# Designing a minibinder for a flavin-nucleotide-binding protein

The target is a flavin-nucleotide-binding protein from Micrococcaceae, or possibly one domain of it.

Target sequence: MMFEHPENKPVLTLTEEQCRKLLDNTRHGRFAFADGPKIEIFPINYVRDGDLLYFRTAPGSKLAAAEHGLDVAFETDGILPEQAWSVVVRGVARMVTDTAELDHVRQLGIAPWVPTLKDFFASISIEELSGRHFIFGRQPERDEDGGFRYDPDLKTSEPPRHPDTSRLSRHDGSAN

Starting binder, 64 residues: QYDQYLYGYILLFMVFYDNFEEYDGEGISDEELEELIALARRNRDNPEARRFLRFLEEVRRRRR

The site on the target combines an N-terminal loop (Met1 to Phe3), a helix (Glu17 to Asn25), and strand and loop residues including Leu80 to Gln83, Trp85 and His133. The binder lays its first helix across this surface, while the following loop and second helix meet the target's N-terminus.

All structures and effects on binding described here come from computation, with no experiment behind them. Each step makes replacements in the binder and compares the product with the reference, the best design up to that point.

## Around the target's Leu80 and Met2

Step 1. What does G8P/E35R do to the starting design?

Result: The pair is predicted to improve binding and becomes the reference. In helix 1, Gly8 only grazes the target's Leu80, whereas Pro8 rests against it, although binder Leu11 loses contact with the target's Trp85. Position 35, in helix 2, makes no lasting contact as either residue. Added nonpolar contact is a plausible cause, but the two replacements are not separated.

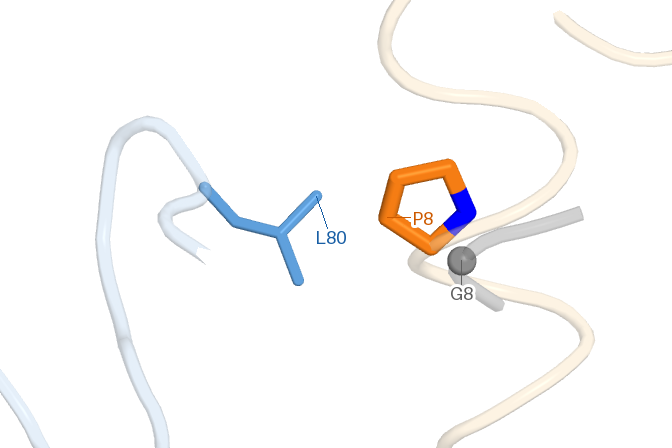
G8P beside the target's Leu80, with the old side chain gray, the new one orange and target residues blue. Only one of the repeated predictions is pictured each time, with dashes for its possible hydrogen bonds; some don't hold up in repeat predictions, and the text doesn't count them.

Step 2. How does E32R, in helix 2, fare?

Result: It scores far below the reference and is dropped. Glu32 lies against the target's Met2 and hydrogen-bonds to its backbone; Arg32 meets Phe3 instead. The binder shifts, its Tyr17 leaving Phe3 and its Leu36 leaving Met2. Arginine cannot accept a hydrogen bond as glutamate does, which may unsettle this loop.

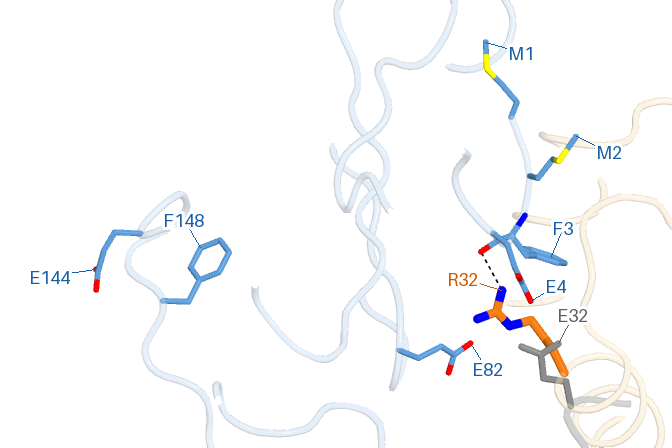
E32R with target residues including Met1, Met2, Phe3 and Glu82.

Step 3. What happens with L12T/E32R?

Result: This pair is predicted to destabilize the complex severely and is discarded. No binding arrangement is modelled with confidence, so new contacts cannot be described. In the reference, binder Leu12 sits against the target's Phe3, Gln83 and Trp85. Smaller, polar threonine may suit them poorly, but E32R is already very costly alone.

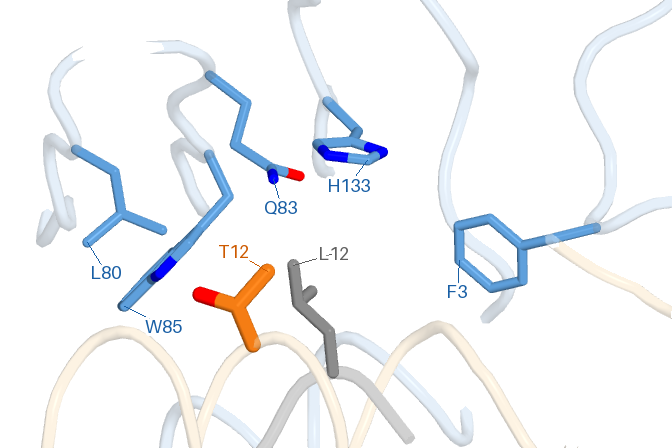
L12T with the target's Phe3, Leu80, Gln83, Trp85 and His133.

Step 4. What follows from P8Q?

Result: The design scores above the reference and takes its place. Gln8 keeps the contact with the target's Leu80 and adds a hydrogen bond to Trp85. The binder also moves, and its Tyr7 bonds to the backbone of the target's Asn25. Glutamine probably helps by pairing a nonpolar stem with a polar tip, and it generally suits a helix better than proline.

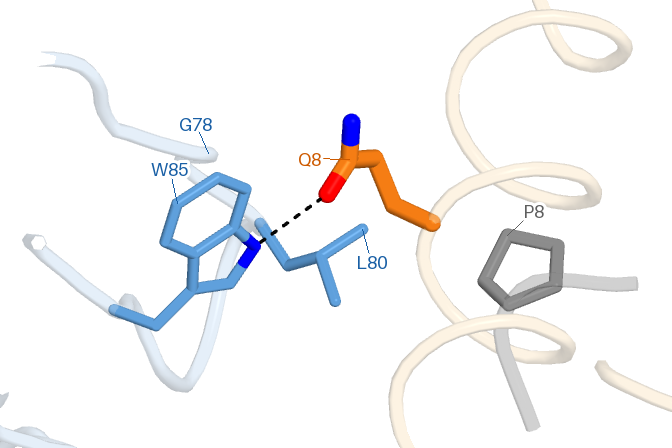
P8Q with the target's Gly78, Leu80 and Trp85.

Step 5. How does E32Y compare?

Result: It is predicted to impair binding greatly, so Glu32 stays. Tyr32 keeps the contact with the target's Met2, reaches Glu82, and hydrogen-bonds to Glu82 and Gln83. These added contacts do not explain the loss. Since arginine also scores poorly, glutamate's charge or smaller size may matter.

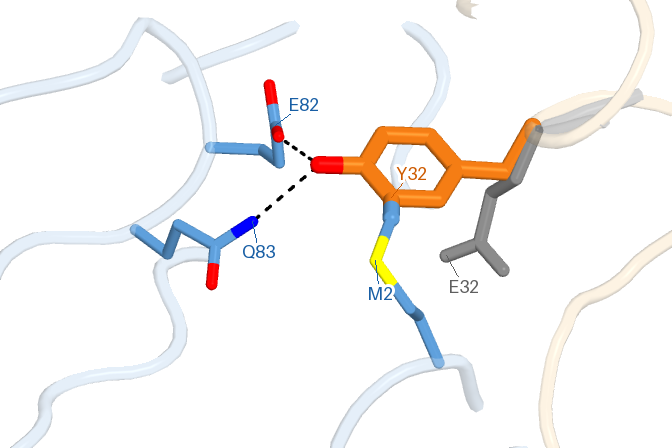
E32Y with the target's Met2, Glu82 and Gln83, the old binder overlaid on the new pose.

Step 6. What is the effect of Q8M/L36I?

Result: The pair falls far below the reference and is set aside. Met8 touches the target's Gly78, Leu80 and Trp85 but lacks glutamine's hydrogen bond. In helix 2, Ile36 loses the contact Leu36 makes with the target's Met2, and binder Gly27 loses its backbone bond to Met1. Either replacement could be responsible.

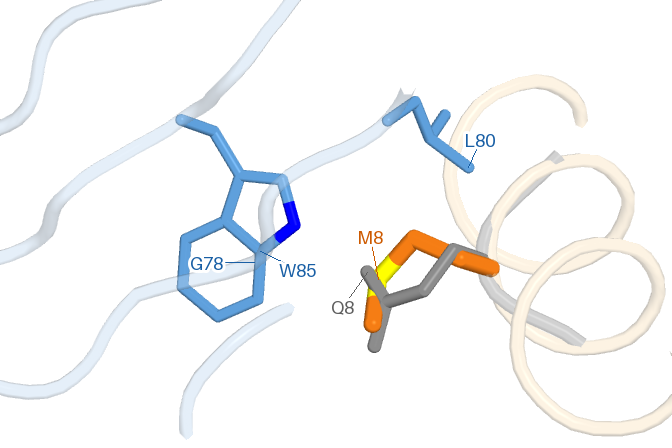
Q8M with the target's Gly78, Leu80 and Trp85.

Step 7. What does Y5W/M14E, both in helix 1, bring?

Result: The pair is predicted to stabilize the complex and becomes the reference. Trp5 covers the target's Leu80 and Pro81, as Tyr5 does, and position 14 only brushes the target's Lys21 before and after. Binder Phe13 and Gly27 lose contacts with Met2. A broader ring on a nonpolar patch, or a negative charge near lysine, could explain the gain, but neither is tested alone.

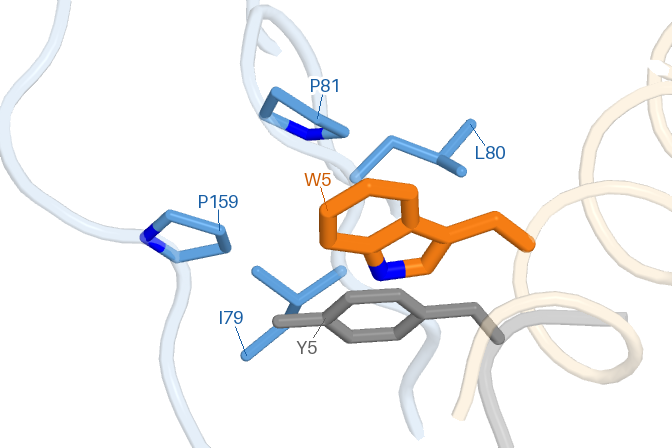
Y5W with the target's Ile79, Leu80, Pro81 and Pro159.

## Helix 1 facing the target's Phe3

Step 8. How does the complex respond to Y17E?

Result: A large destabilization is predicted, and Tyr17 is kept. At the end of helix 1, tyrosine leans on the target's Phe3 and hydrogen-bonds to the backbone of Met2; glutamate makes no stable contact. The binder shifts, losing the contacts of Phe13 with Phe3 and Glu32 with Met2, plus the salt bridge from Asp18 to the target's Lys21. Tyrosine's ring and hydroxyl appear to hold this region in place.

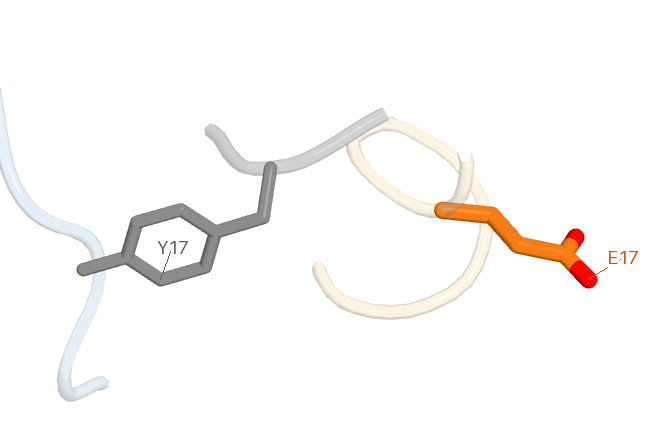
Y17E, with the old binder overlaid on the new pose and no target residue near enough to draw.

Step 9. Where does Q1T/F13M land?

Result: It scores far below the reference and is not kept. Binder position 1 has no persistent target contact either way. Phe13 rests on the target's Phe3, while Met13 touches both Met2 and Phe3, and binder Leu12 loses the target's Gln83. Giving up contact between aromatic rings may be the cost, though Q1T could contribute.

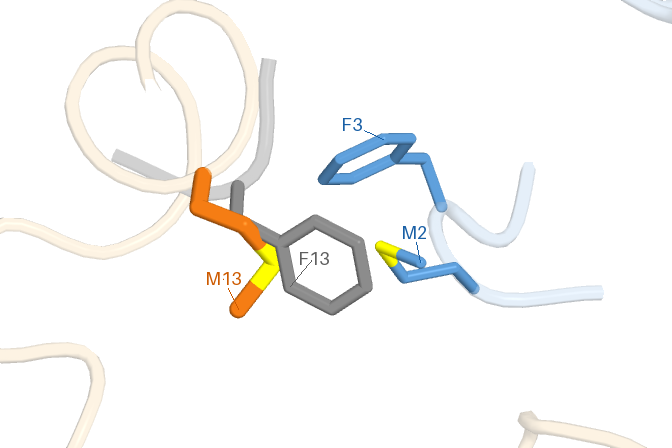
F13M with the target's Met2 and Phe3, the old binder overlaid on the new pose.

Step 10. What about L12I/Y17Q?

Result: Binding is predicted to be strongly impaired, and the reference stands. Binder Ile12 keeps the target's Gln83 and Trp85 but loses Phe3, and Gln17 holds neither of tyrosine's contacts. The binder shifts, forming some new contacts while Phe13 leaves Phe3 and the Asp18 salt bridge breaks. The resemblance to step 8 suggests that losing Tyr17 matters, leaving isoleucine's share uncertain.

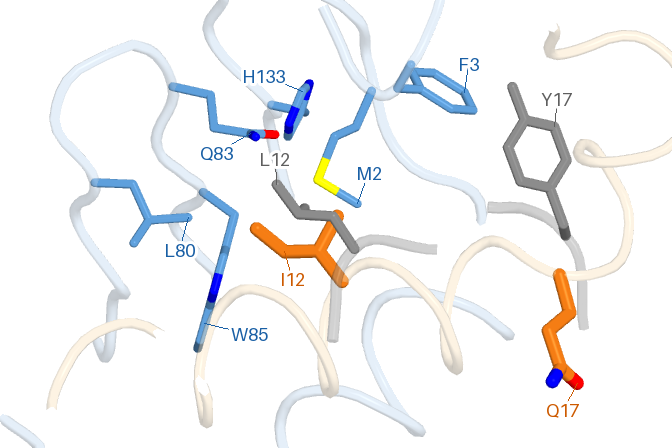
L12I/Y17Q with target residues including Met2, Phe3, Gln83 and Trp85.

Step 11. What does F16Y change?

Result: It is predicted to impair binding, so Phe16 remains. Phenylalanine nestles among the target's Phe3, Leu12, Leu14 and His133. Tyrosine gains a hydrogen bond to His133 and still touches Phe3, but loses both leucines. The hydroxyl probably draws the ring away from nonpolar packing worth more than the new bond.

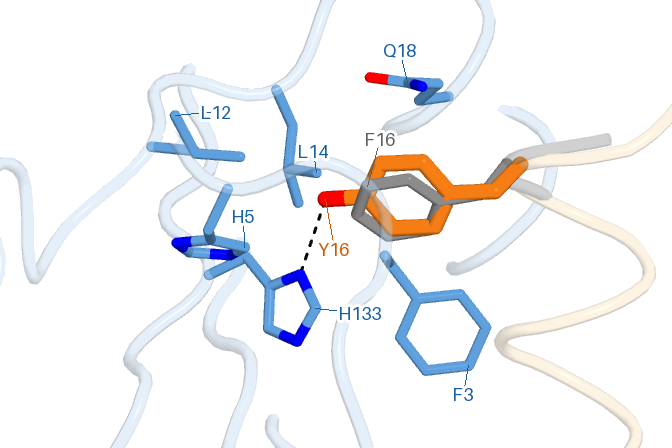
F16Y with target residues including Phe3, Leu12, Leu14 and His133.

Step 12. What is the outcome of F13G?

Result: The variant scores below the reference and is dropped. With no side chain, Gly13 scarcely reaches the target's Phe3. Binder Tyr9 and Leu36 lose the target's Met2, which Ile28 and Phe52 now touch, and binder Leu12 loses Gln83. The missing ring, along with glycine's low helix propensity, likely accounts for the decline.

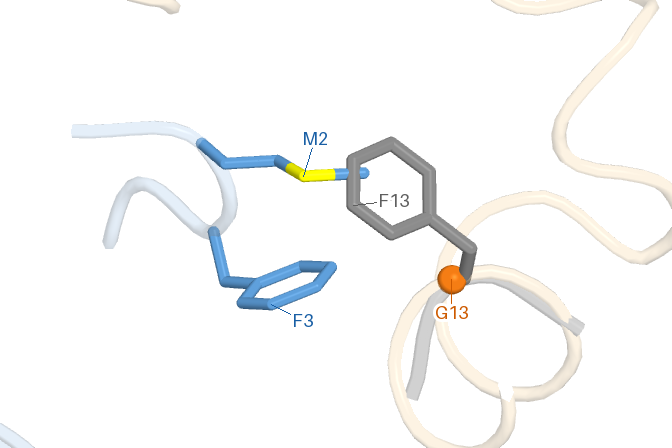
F13G with the target's Met2 and Phe3.

## The target's helix and N-terminal loop

Step 13. How does Q4R/L11F perform?

Result: The pair is predicted to destabilize the complex and is rejected. Binder position 4 makes no lasting contact as either residue. Leu11 sits on the target helix at Leu22 and Asn25, and Phe11 also reaches Lys21. However, binder Tyr7 loses its bond to Asn25, and binder Leu12 loses Gln83. The ring may be too bulky here, though Q4R is not ruled out.

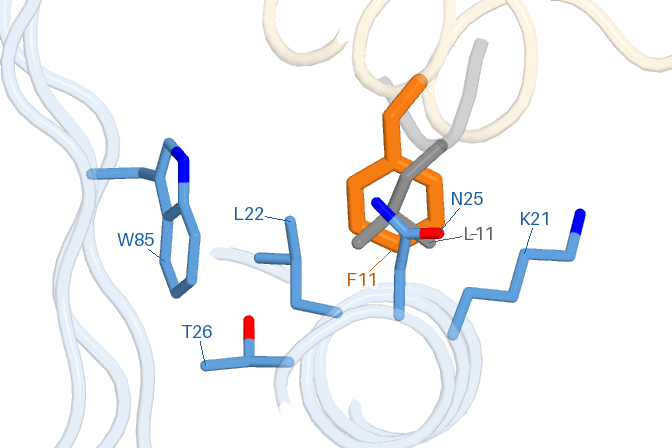
L11F with the target's Lys21, Leu22, Asn25, Thr26 and Trp85.

Step 14. What comes of I10V/L36Y?

Result: It scores far below the reference, which is retained. Binder position 10 has no stable target contact before or after. Tyr36 touches the target's Met2 just as Leu36 does, and binder Phe13 gains that contact too, but Gly27 loses its backbone bond to Met1. That bond also disappears in step 6, hinting that leucine's shape helps position the target's N-terminus, although both steps include a second replacement.

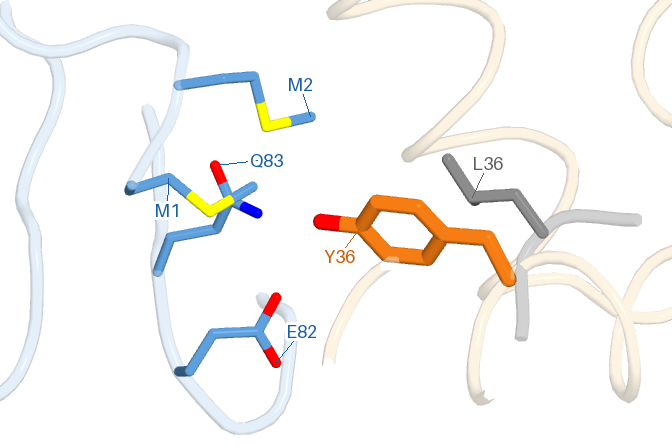
L36Y with the target's Met1, Met2, Glu82 and Gln83.

Step 15. What does Q1M/F13S do?

Result: Impaired binding is predicted, and the pair is discarded. Binder position 1 again makes no lasting contact. Ser13 still touches the target's Phe3, but binder Tyr9 loses Met2, binder Leu12 trades Gln83 for His133, and Glu32 comes near the target's like-charged Glu82. A small polar side chain probably substitutes poorly for the ring, though its effect is not isolated.

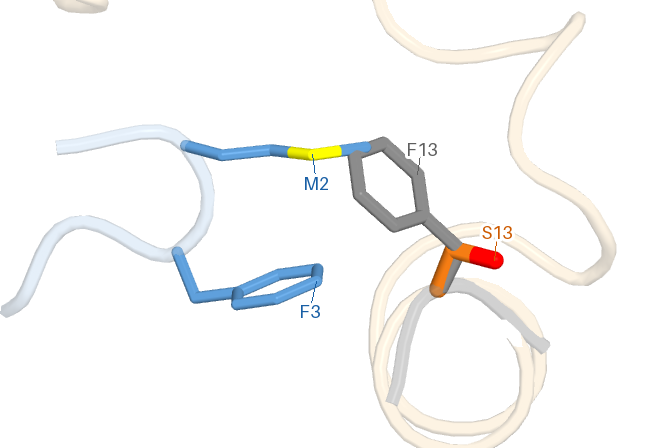
F13S with the target's Met2 and Phe3.

Step 16. How does Q4T/F13L turn out?

Result: It is predicted to destabilize the complex markedly and is not adopted. Thr4, like Gln4, has no persistent target contact. Leu13 touches the target's Met2 and Phe3, while binder Tyr9 stops resting on Glu82 and binder Leu12 loses Gln83. As in step 9, hydrophobicity alone seems insufficient at position 13. The contacts do not establish why both pairs fare worse than glycine.

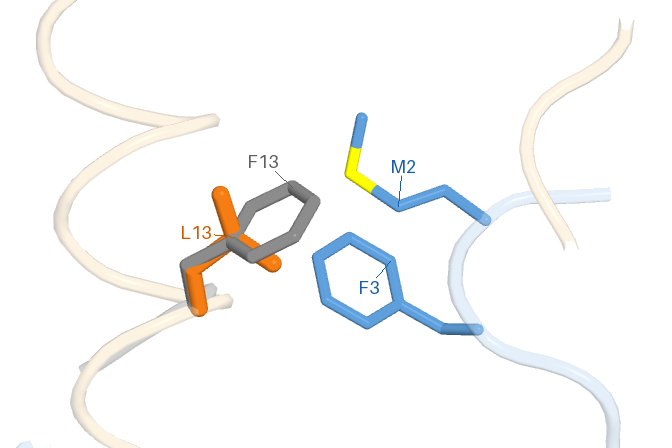
F13L with the target's Met2 and Phe3.

## The whole interface

The best design comes from step 7 and carries Y5W/G8Q/M14E/E35R relative to the start. It scores far above the starting binder, and its interface is predicted with confidence.

Final sequence: QYDQWLYQYILLFEVFYDNFEEYDGEGISDEELERLIALARRNRDNPEARRFLRFLEEVRRRRR

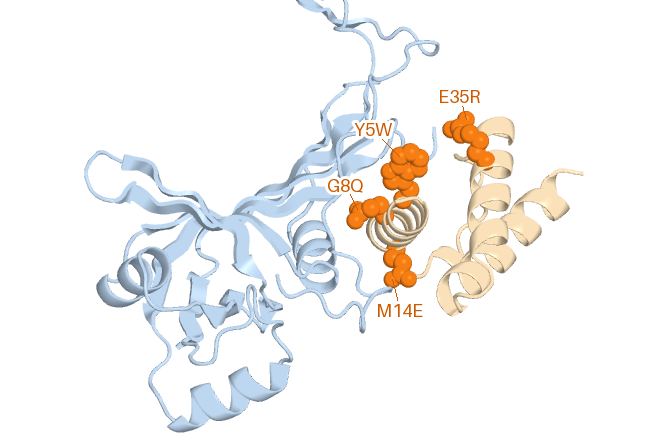
The final complex, with the target pale blue, the binder pale orange and side chains that differ from the start as orange spheres.

The predictions favor aromatic binder residues around the target's Phe3: phenylalanine at 13, phenylalanine without an added hydroxyl at 16, and tyrosine at 17, which also bonds to the target's backbone. Near the target's Leu80, they favor glutamine at 8, bonding to Trp85, and tryptophan at 5, though the latter is tested only together with Glu14. Binder Glu32 is preferred beside the target's Met2, as are leucines at 11, 12 and 36, on weaker evidence from paired replacements. Binder Tyr7, Tyr9, Val15, Asp18 and Gly27 also make contacts but are never varied.

The predictions argue against removing the rings at 13 and 17, placing arginine or tyrosine at 32, or gaining a hydrogen bond at the expense of nonpolar packing.